# Mutating a minibinder against a GCN5-related N-acetyltransferase

The target is a GCN5-related N-acetyltransferase from Actinomycetes.

Target sequence: MHIGLRRLDEPLLAALCDTAAAGADPLEVMPPVPGPPGWTVRRRAAFVAFHRERSVAAPRPVERTWAVVVDGEVAGAARLEPVDGGEEAGIWLARPWRGRGVGATVLRMLVERADGPVVAETTADNGAAVAVLRGLGAGVTVEGDAVHARWGRAAGRPRSDAGRAVLAAGDRTGGRCSPPGPG

Starting binder: MTQEELKAEFKRQMKALMKEYRTLKRNGASEDAQEAVYQKLKALKKAAAKHGIILRDYRGTLVLSDPKD

The two are predicted to dock like this:
Amino acid sequence: MHIGLRRLDEPLLAALCDTAAAGADPLEVMPPVPGPPGWTVRRRAAFVAFHRERSVAAPRPVERTWAVVVDGEVAGAARLEPVDGGEEAGIWLARPWRGRGVGATVLRMLVERADGPVVAETTADNGAAVAVLRGLGAGVTVEGDAVHARWGRAAGRPRSDAGRAVLAAGDRTGGRCSPPGPG
Amino acid sequence: MTQEELKAEFKRQMKALMKEYRTLKRNGASEDAQEAVYQKLKALKKAAAKHGIILRDYRGTLVLSDPKD
């Protein structure tokens, strides 16, 4: 199984939208859009617009976004988004690719690509994500239902960057600009 | 209000609106009710953007397994 990250572009975004519609719930992968359940025309259009506004051909991109490609198929998306004192990692996989170790591999790839500390957030009832975070050696903290993970903590000796960054702004629990919203 | 305090307040309001939206969807509320909350979400994101604050309102940072139930 070959797992790679390809920087999202217009052709890949079209393929990613098809992958999302076939294998994810809209609220797993995009902002809420009114309508009946499922992948309406409105939701498909909003999914594409969302990625265009944030990264694909955006004049001021707010994140780096990749298609997750597994054996030549678009399987999901991965992102790094600047936050106070680091970058937040995000991953979604379409249902056929879930539970196969793809997420752990992709998360490791994101941590390697990051410019400095990485954070991720999930919920305590997402046992697969929690297991991946622990297996990759993240510093993990729990706050109610929220599970926060961090790589590149200021363990050991302080760096000038770590002292200034104490990444306290980006390492604050809760309230990250991550998608869990109302939890 | 500092930039940090302003960002925190926008995030709090976003969380509240997202909770309202999920409740409406769960209860099968009319599309008009859904649209009303959606317009508030758009307005809030626009207001935050005027202050250089990007609000994120989609679910899940790590969707690696099927949801529990």

Every structure and outcome here is a computational prediction, with no experiment to confirm it.

## I54→V and R56→L

Problem: Rate I54→V with R56→L in the binder's loop: helps, hurts, or neutral?

Solution: Predicted to hurt. Binder I54 only grazes target R54, while R56 forms salt bridges with target E63 and E81. Leucine cannot form these, but the mutant has no reliable placement, so neither mutation can be singled out. The starting design remains the reference, the best so far, on which each mutant is built.

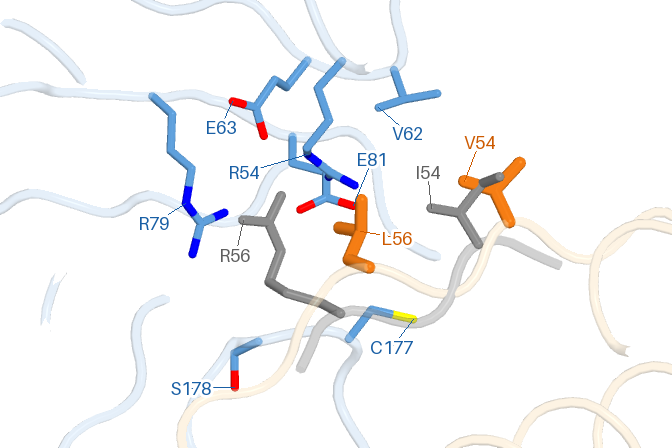
R56→L and I54→V overlaid on the reference pose near target R54, E63, R79 and E81, with old side chains gray, new ones orange and target residues blue. Throughout, dashed lines are the polar contacts of just the one model drawn; the discussion ignores those that don't recur across predictions.

## R59→M and V63→I

Problem: Summarise the binding consequence of the loop mutations R59→M and V63→I.

Solution: Predicted binding is unaltered. Methionine rests against target L27, which arginine only brushed. Isoleucine keeps valine's packing with target E28 and W92 and its backbone hydrogen bonds to I91 and L93, suggesting that either branched side chain fits. Neither mutation is kept.

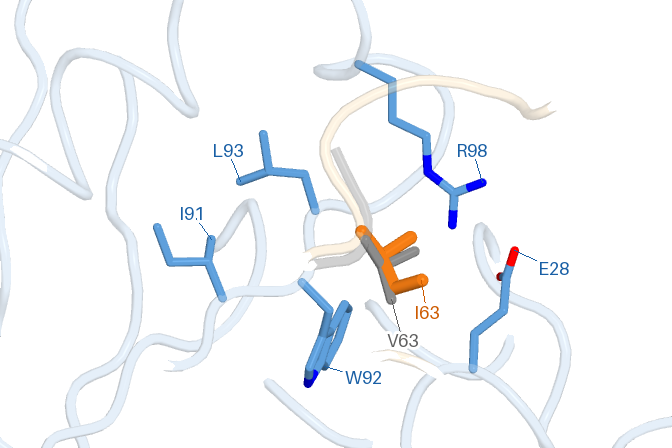
V63→I beside target E28, I91, W92 and L93.

## E4→K

Problem: Say whether E4→K, in the binder's first helix, hurts or helps binding.

Solution: Neither, by prediction. Lysine turns a like-charge encounter with target D84 into a salt bridge, and the binder shifts. The pairing looks favorable but brings no net gain, so the reference stands.

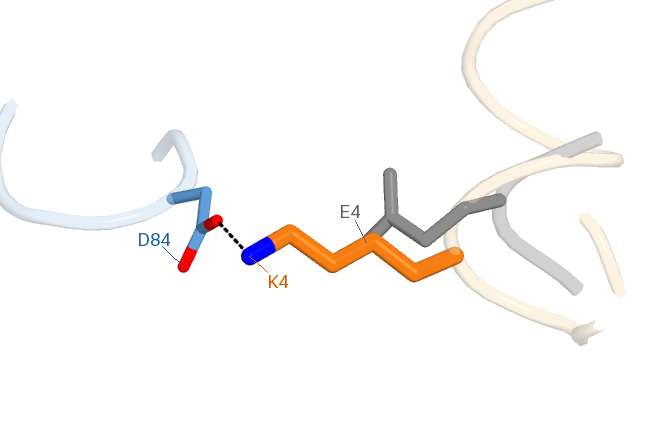
E4→K beside target D84.

## K15→F

Problem: How would binding shift if the first helix took on K15→F?

Solution: It would likely weaken. Lysine only skims target G174, and the phenylalanine mutant cannot be placed with confidence. So slight a contact does not explain the loss. Binder K15 stays.

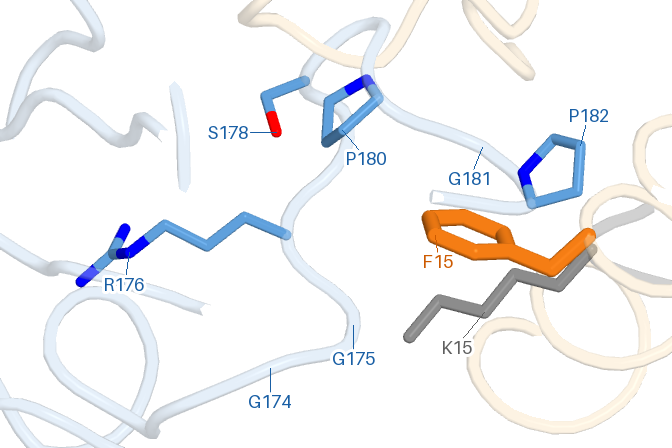
K15→F overlaid on the reference pose near target G174, G175 and R176.

## D57→E and R59→K

Problem: Rate the loop pair D57→E and R59→K: helps, hurts, or neutral?

Solution: Neutral, as modelled. Both mutations preserve charge. Glutamate lies against target P31 as aspartate did, and lysine adds a salt bridge to target E121 without evident benefit. The reference is unchanged.

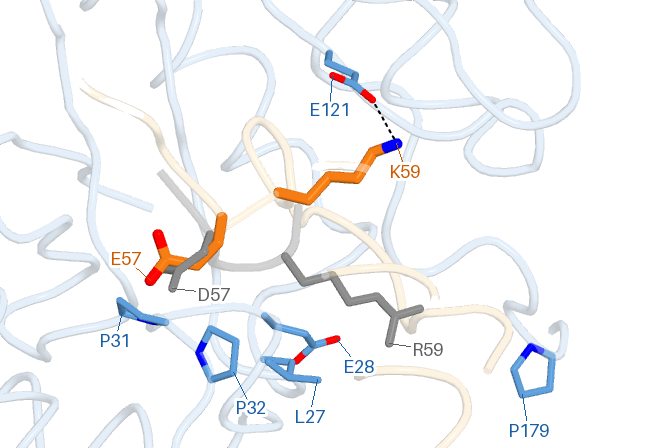
D57→E and R59→K near target E28, P31 and E121.

## R59→V and T61→R

Problem: What is the binding consequence of R59→V with T61→R in the loop?

Solution: Binding is expected to be unaltered. Valine, like arginine before it, makes only glancing contact. Binder position 61 switches a hydrogen bond from the backbone of target E121 to that of L27, but keeps its backbone pairing with I91, which may explain the tolerance. Neither mutation carries forward.

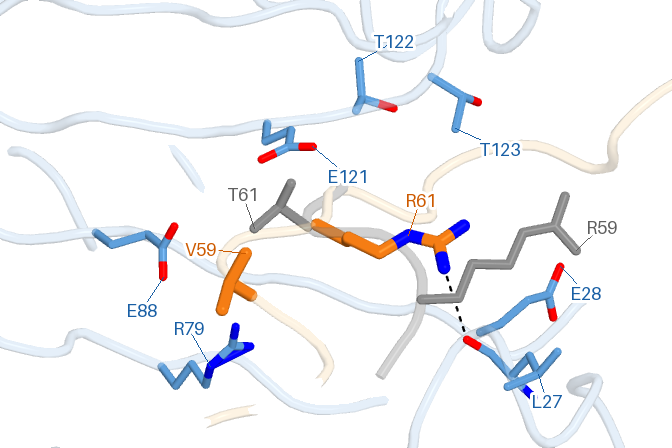
R59→V and T61→R near target L27, R79, E88 and E121.

## L41→E and R56→V

Problem: Does L41→E with R56→V hurt or help binding?

Solution: It is predicted to hurt, and no dependable pose emerges. In the reference, second-helix L41 sits against target P32, a nonpolar ring that probably suits glutamate poorly. Valine also cannot make the salt bridges of binder R56, so the cause is unresolved. Both are dropped.

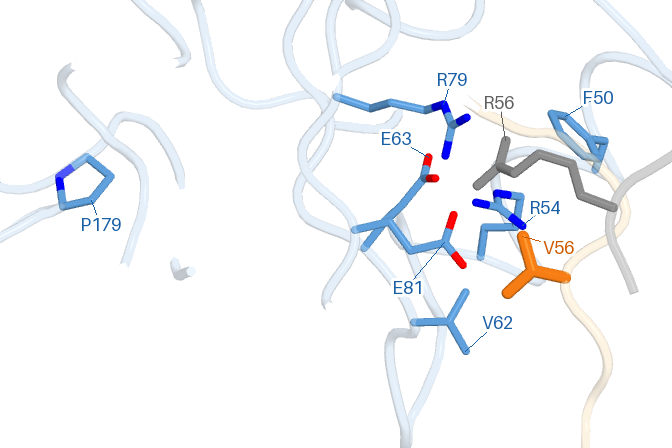
R56→V overlaid on the reference pose near target R54, E63, R79 and E81.

## Q34→A and Y58→W

Problem: How would binding shift if the binder took on Q34→A and Y58→W?

Solution: It would probably not shift, although the pose does. Second-helix position 34 trades target P34 and G35 for L27 and P32. In the loop, tryptophan largely loses tyrosine's packing against target V29, M30, P31 and F50. New contacts, including a salt bridge from binder R22 to target D145, may compensate. The reference holds.

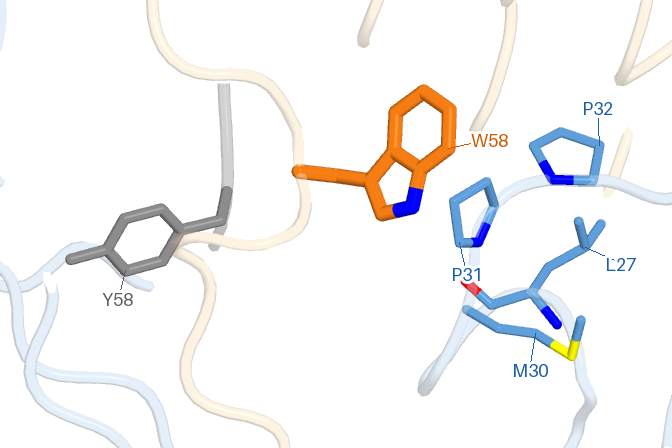
Y58→W near target M30 and P31, with the old binder overlaid on the new pose.

## Y21→F and K25→E

Problem: Rate Y21→F with K25→E in the first helix: helps, hurts, or neutral?

Solution: Predicted to help. Tyrosine touched target P32 and hydrogen-bonded to the V33 backbone; in a shifted pose, phenylalanine nestles among L27, P32, V33 and P34. Glutamate gives up lysine's hydrogen bond to target G35 but replaces a like-charge approach to R43 with a salt bridge. Nonpolar packing and charge matching could each contribute. This mutant becomes the reference.

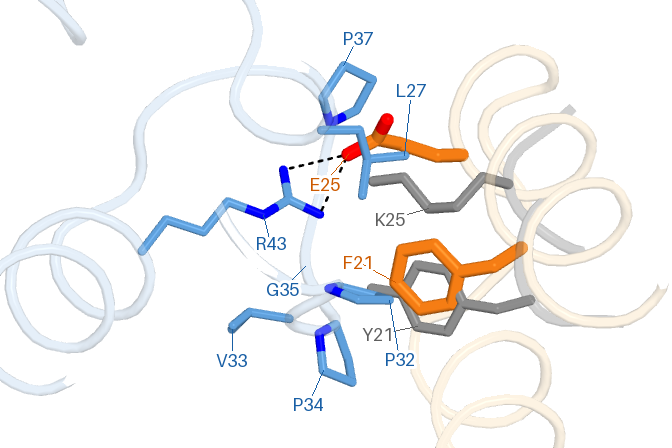
Y21→F and K25→E near target L27, P32, V33, P34 and R43.

## E35→K

Problem: Summarise what E35→K in the second helix means for binding.

Solution: Computed binding is unaltered. Glutamate hardly reaches target P34 and R42, whereas lysine leans on P34. As the pose moves, binder E31 pairs with target R42 and binder Y38 leaves P34, possibly an even trade. The mutation is not kept.

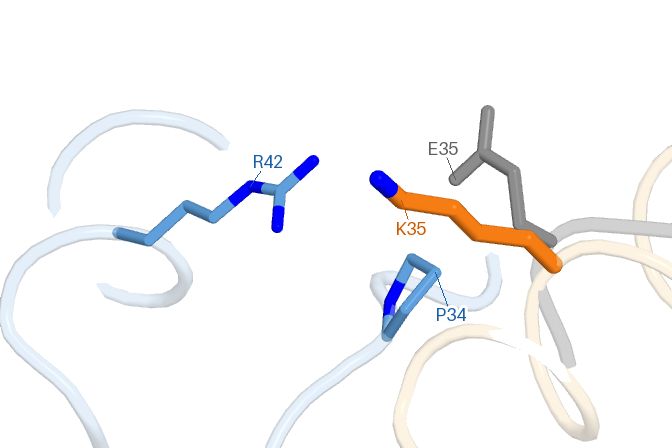
E35→K beside target P34 and R42.

## R56→E

Problem: Say whether the loop's charge reversal R56→E hurts or helps.

Solution: Neither, in the prediction. A salt bridge with target E81 becomes a like-charge contact, while possible repulsion from target R54 disappears. Arginine stays but seems dispensable here, which cautions against blaming the earlier paired losses on its removal alone.

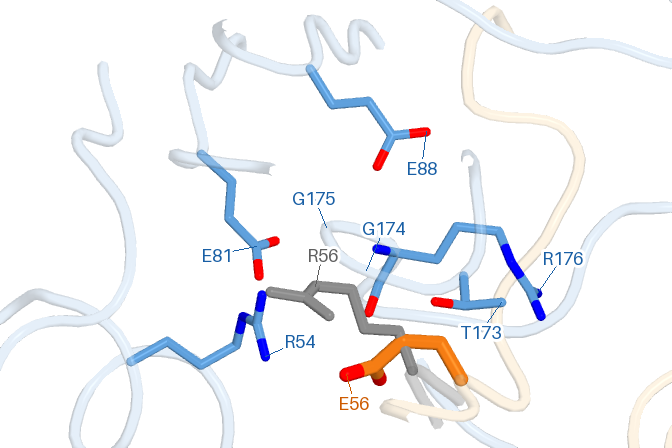
R56→E near target R54, E81 and E88.

## F21→Y and Q34→H

Problem: How would binding respond to F21→Y and Q34→H in the binder's helices?

Solution: It would likely weaken. Tyrosine keeps target L27 and P32 but loses V33 and P34. Histidine forfeits glutamine's hold on target P34 and the G35 backbone, and binder E25 loses its bridge to target R43. A looser grip on this proline-rich loop is a plausible cause, though neither mutation is isolated. Both are discarded.

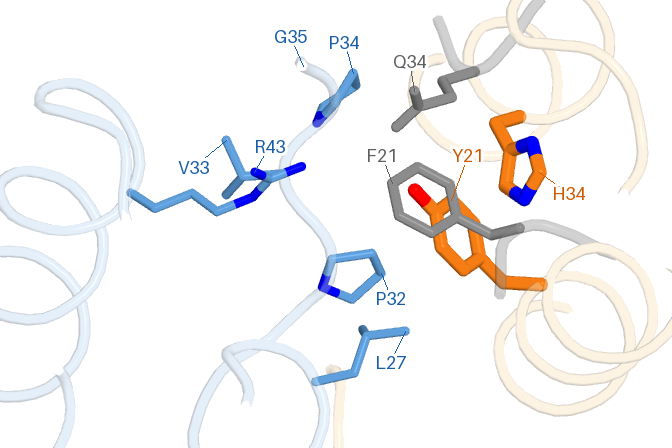
F21→Y and Q34→H near target P32, V33, P34 and G35.

## Y58→F and T61→Y

Problem: Rate the loop pair Y58→F and T61→Y: helps, hurts, or neutral?

Solution: Predicted to be neutral. Phenylalanine leaves tyrosine's patch around target M30 and F50 for E28. The new Y61 lies against target E121, which threonine only grazed, perhaps offsetting that loss. The reference stands.

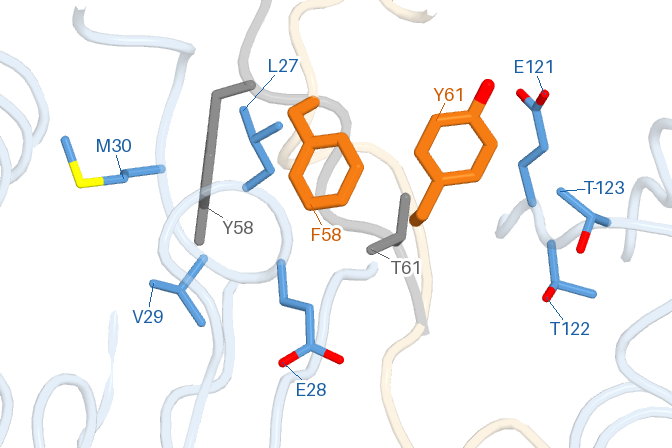
Y58→F and T61→Y near target E28, M30 and E121.

## E31→H

Problem: Summarise the binding consequence of E31→H in the second helix.

Solution: Modelled binding is unaltered. Glutamate touched target G35; histidine meets P34 and hydrogen-bonds to R42. Binder Y38 meanwhile slides from target P34 to P32, so contacts seem rearranged more than improved. Binder E31 stays.

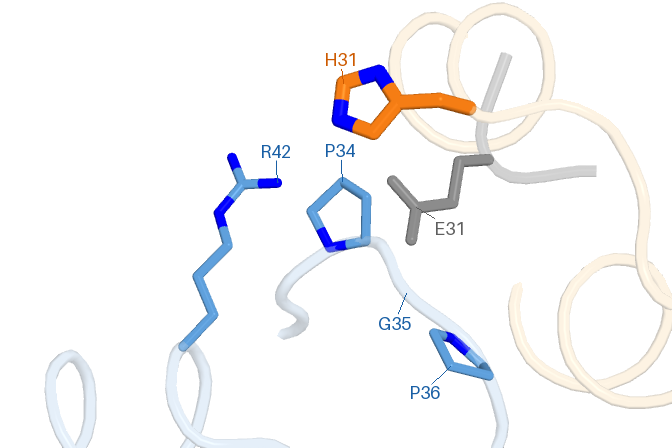
E31→H beside target P34, G35 and R42.

## Q34→F and D57→N

Problem: Does Q34→F with D57→N hurt or help binding?

Solution: Neither is expected. Phenylalanine covers target P34 and G35 without glutamine's hydrogen bond, and asparagine loses aspartate's contact with target P31. The shifted pose adds salt bridges from binder K11 and R22 to target E121 and D25, respectively, which may balance this. Neither mutation is retained.

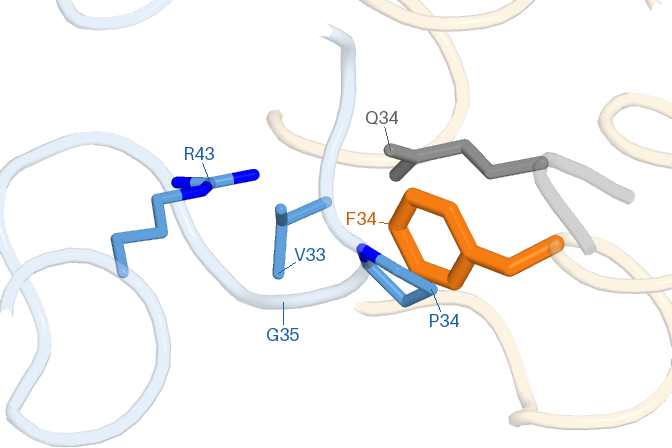
Q34→F beside target V33, P34 and G35.

## D66→Y

Problem: How would binding shift with D66→Y near the binder's C-terminus?

Solution: It would probably stay level. Aspartate's salt bridge with target R98 gives way to tyrosine's packing against R95 and a hydrogen bond to that residue's backbone, apparently a comparable arrangement. The reference is unchanged.

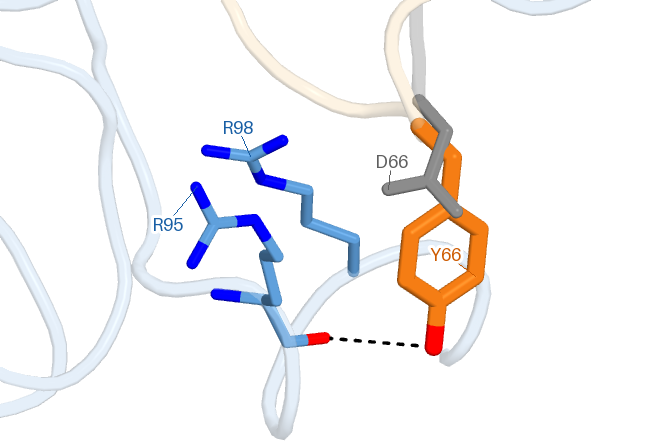
D66→Y beside target R95 and R98.

## E4→K and L41→M

Problem: Rate E4→K with L41→M, one in each helix: helps, hurts, or neutral?

Solution: Predicted to help. Lysine reaches target E143 where glutamate had no stable partner, and flexible methionine settles against target P32, which leucine only brushed in the reference. The binder shifts, shedding some proline contacts while its K11, K15 and R22 pair with target E121, D125 and D25, respectively. E4→K alone was neutral, but in a different background, so methionine cannot take sole credit. Both enter the reference.

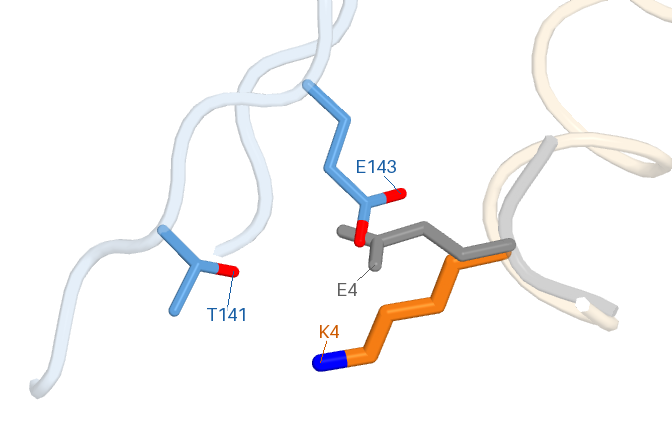
E4→K near target T141 and E143, with the old binder overlaid on the new pose.

## Y38→V

Problem: Summarise the binding consequence of Y38→V in the second helix.

Solution: Predicted binding is enhanced. Tyrosine contacted target P32, while valine meets both P32 and P34. Binder F21 also gains packing with target V33 and P34, although the salt bridges to target D125 and D25 are lost. The smaller side chain may let the helices seat better against this loop. The mutation is kept.

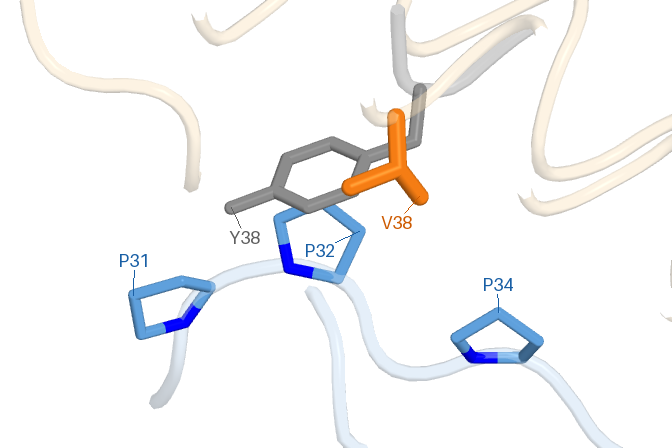
Y38→V beside target P31, P32 and P34.

## What this target wants from a binder

The best design overall carries E4→K, Y21→F, K25→E, Y38→V and L41→M. It is predicted to bind far better than the start, with a confidently modelled interface.

Final binder: MTQKELKAEFKRQMKALMKEFRTLERNGASEDAQEAVVQKMKALKKAAAKHGIILRDYRGTLVLSDPKD

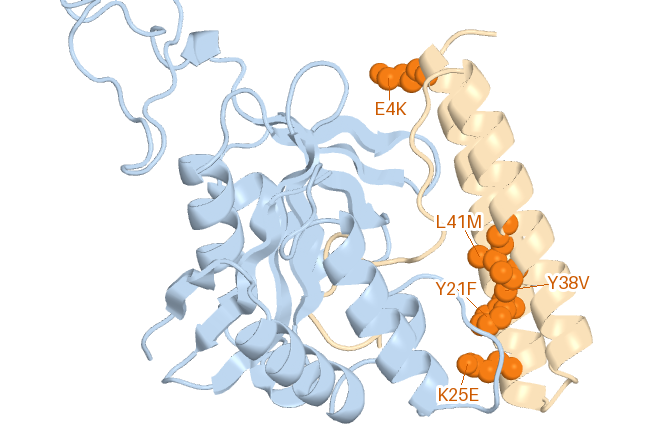
The final complex, with the target pale blue, the binder pale orange and side chains that differ from the start as orange spheres.

The predictions favor nonpolar side chains around the target's P32–P34 loop: phenylalanine at binder position 21, compact valine at 38 and methionine at 41, with Q34 hydrogen-bonding to the target's G35 backbone. Of the retained mutations, only Y38→V shows a predicted benefit in isolation.

They also favor complementary charges nearby. Binder E25 and E31 face target R43 and R42, while first-helix lysines meet target E121, E143 and D145. In the binder's loop, positions 61 and 63 pair backbones with the target strand at I91 and L93, and hydrophobic L62 and L64 sit against target I91 and A129, although neither leucine is varied.

The predictions disfavor K15→F and the pairs I54→V with R56→L, L41→E with R56→V, and F21→Y with Q34→H. An added salt bridge often leaves predicted binding unchanged, so judge each contact alongside what moves elsewhere.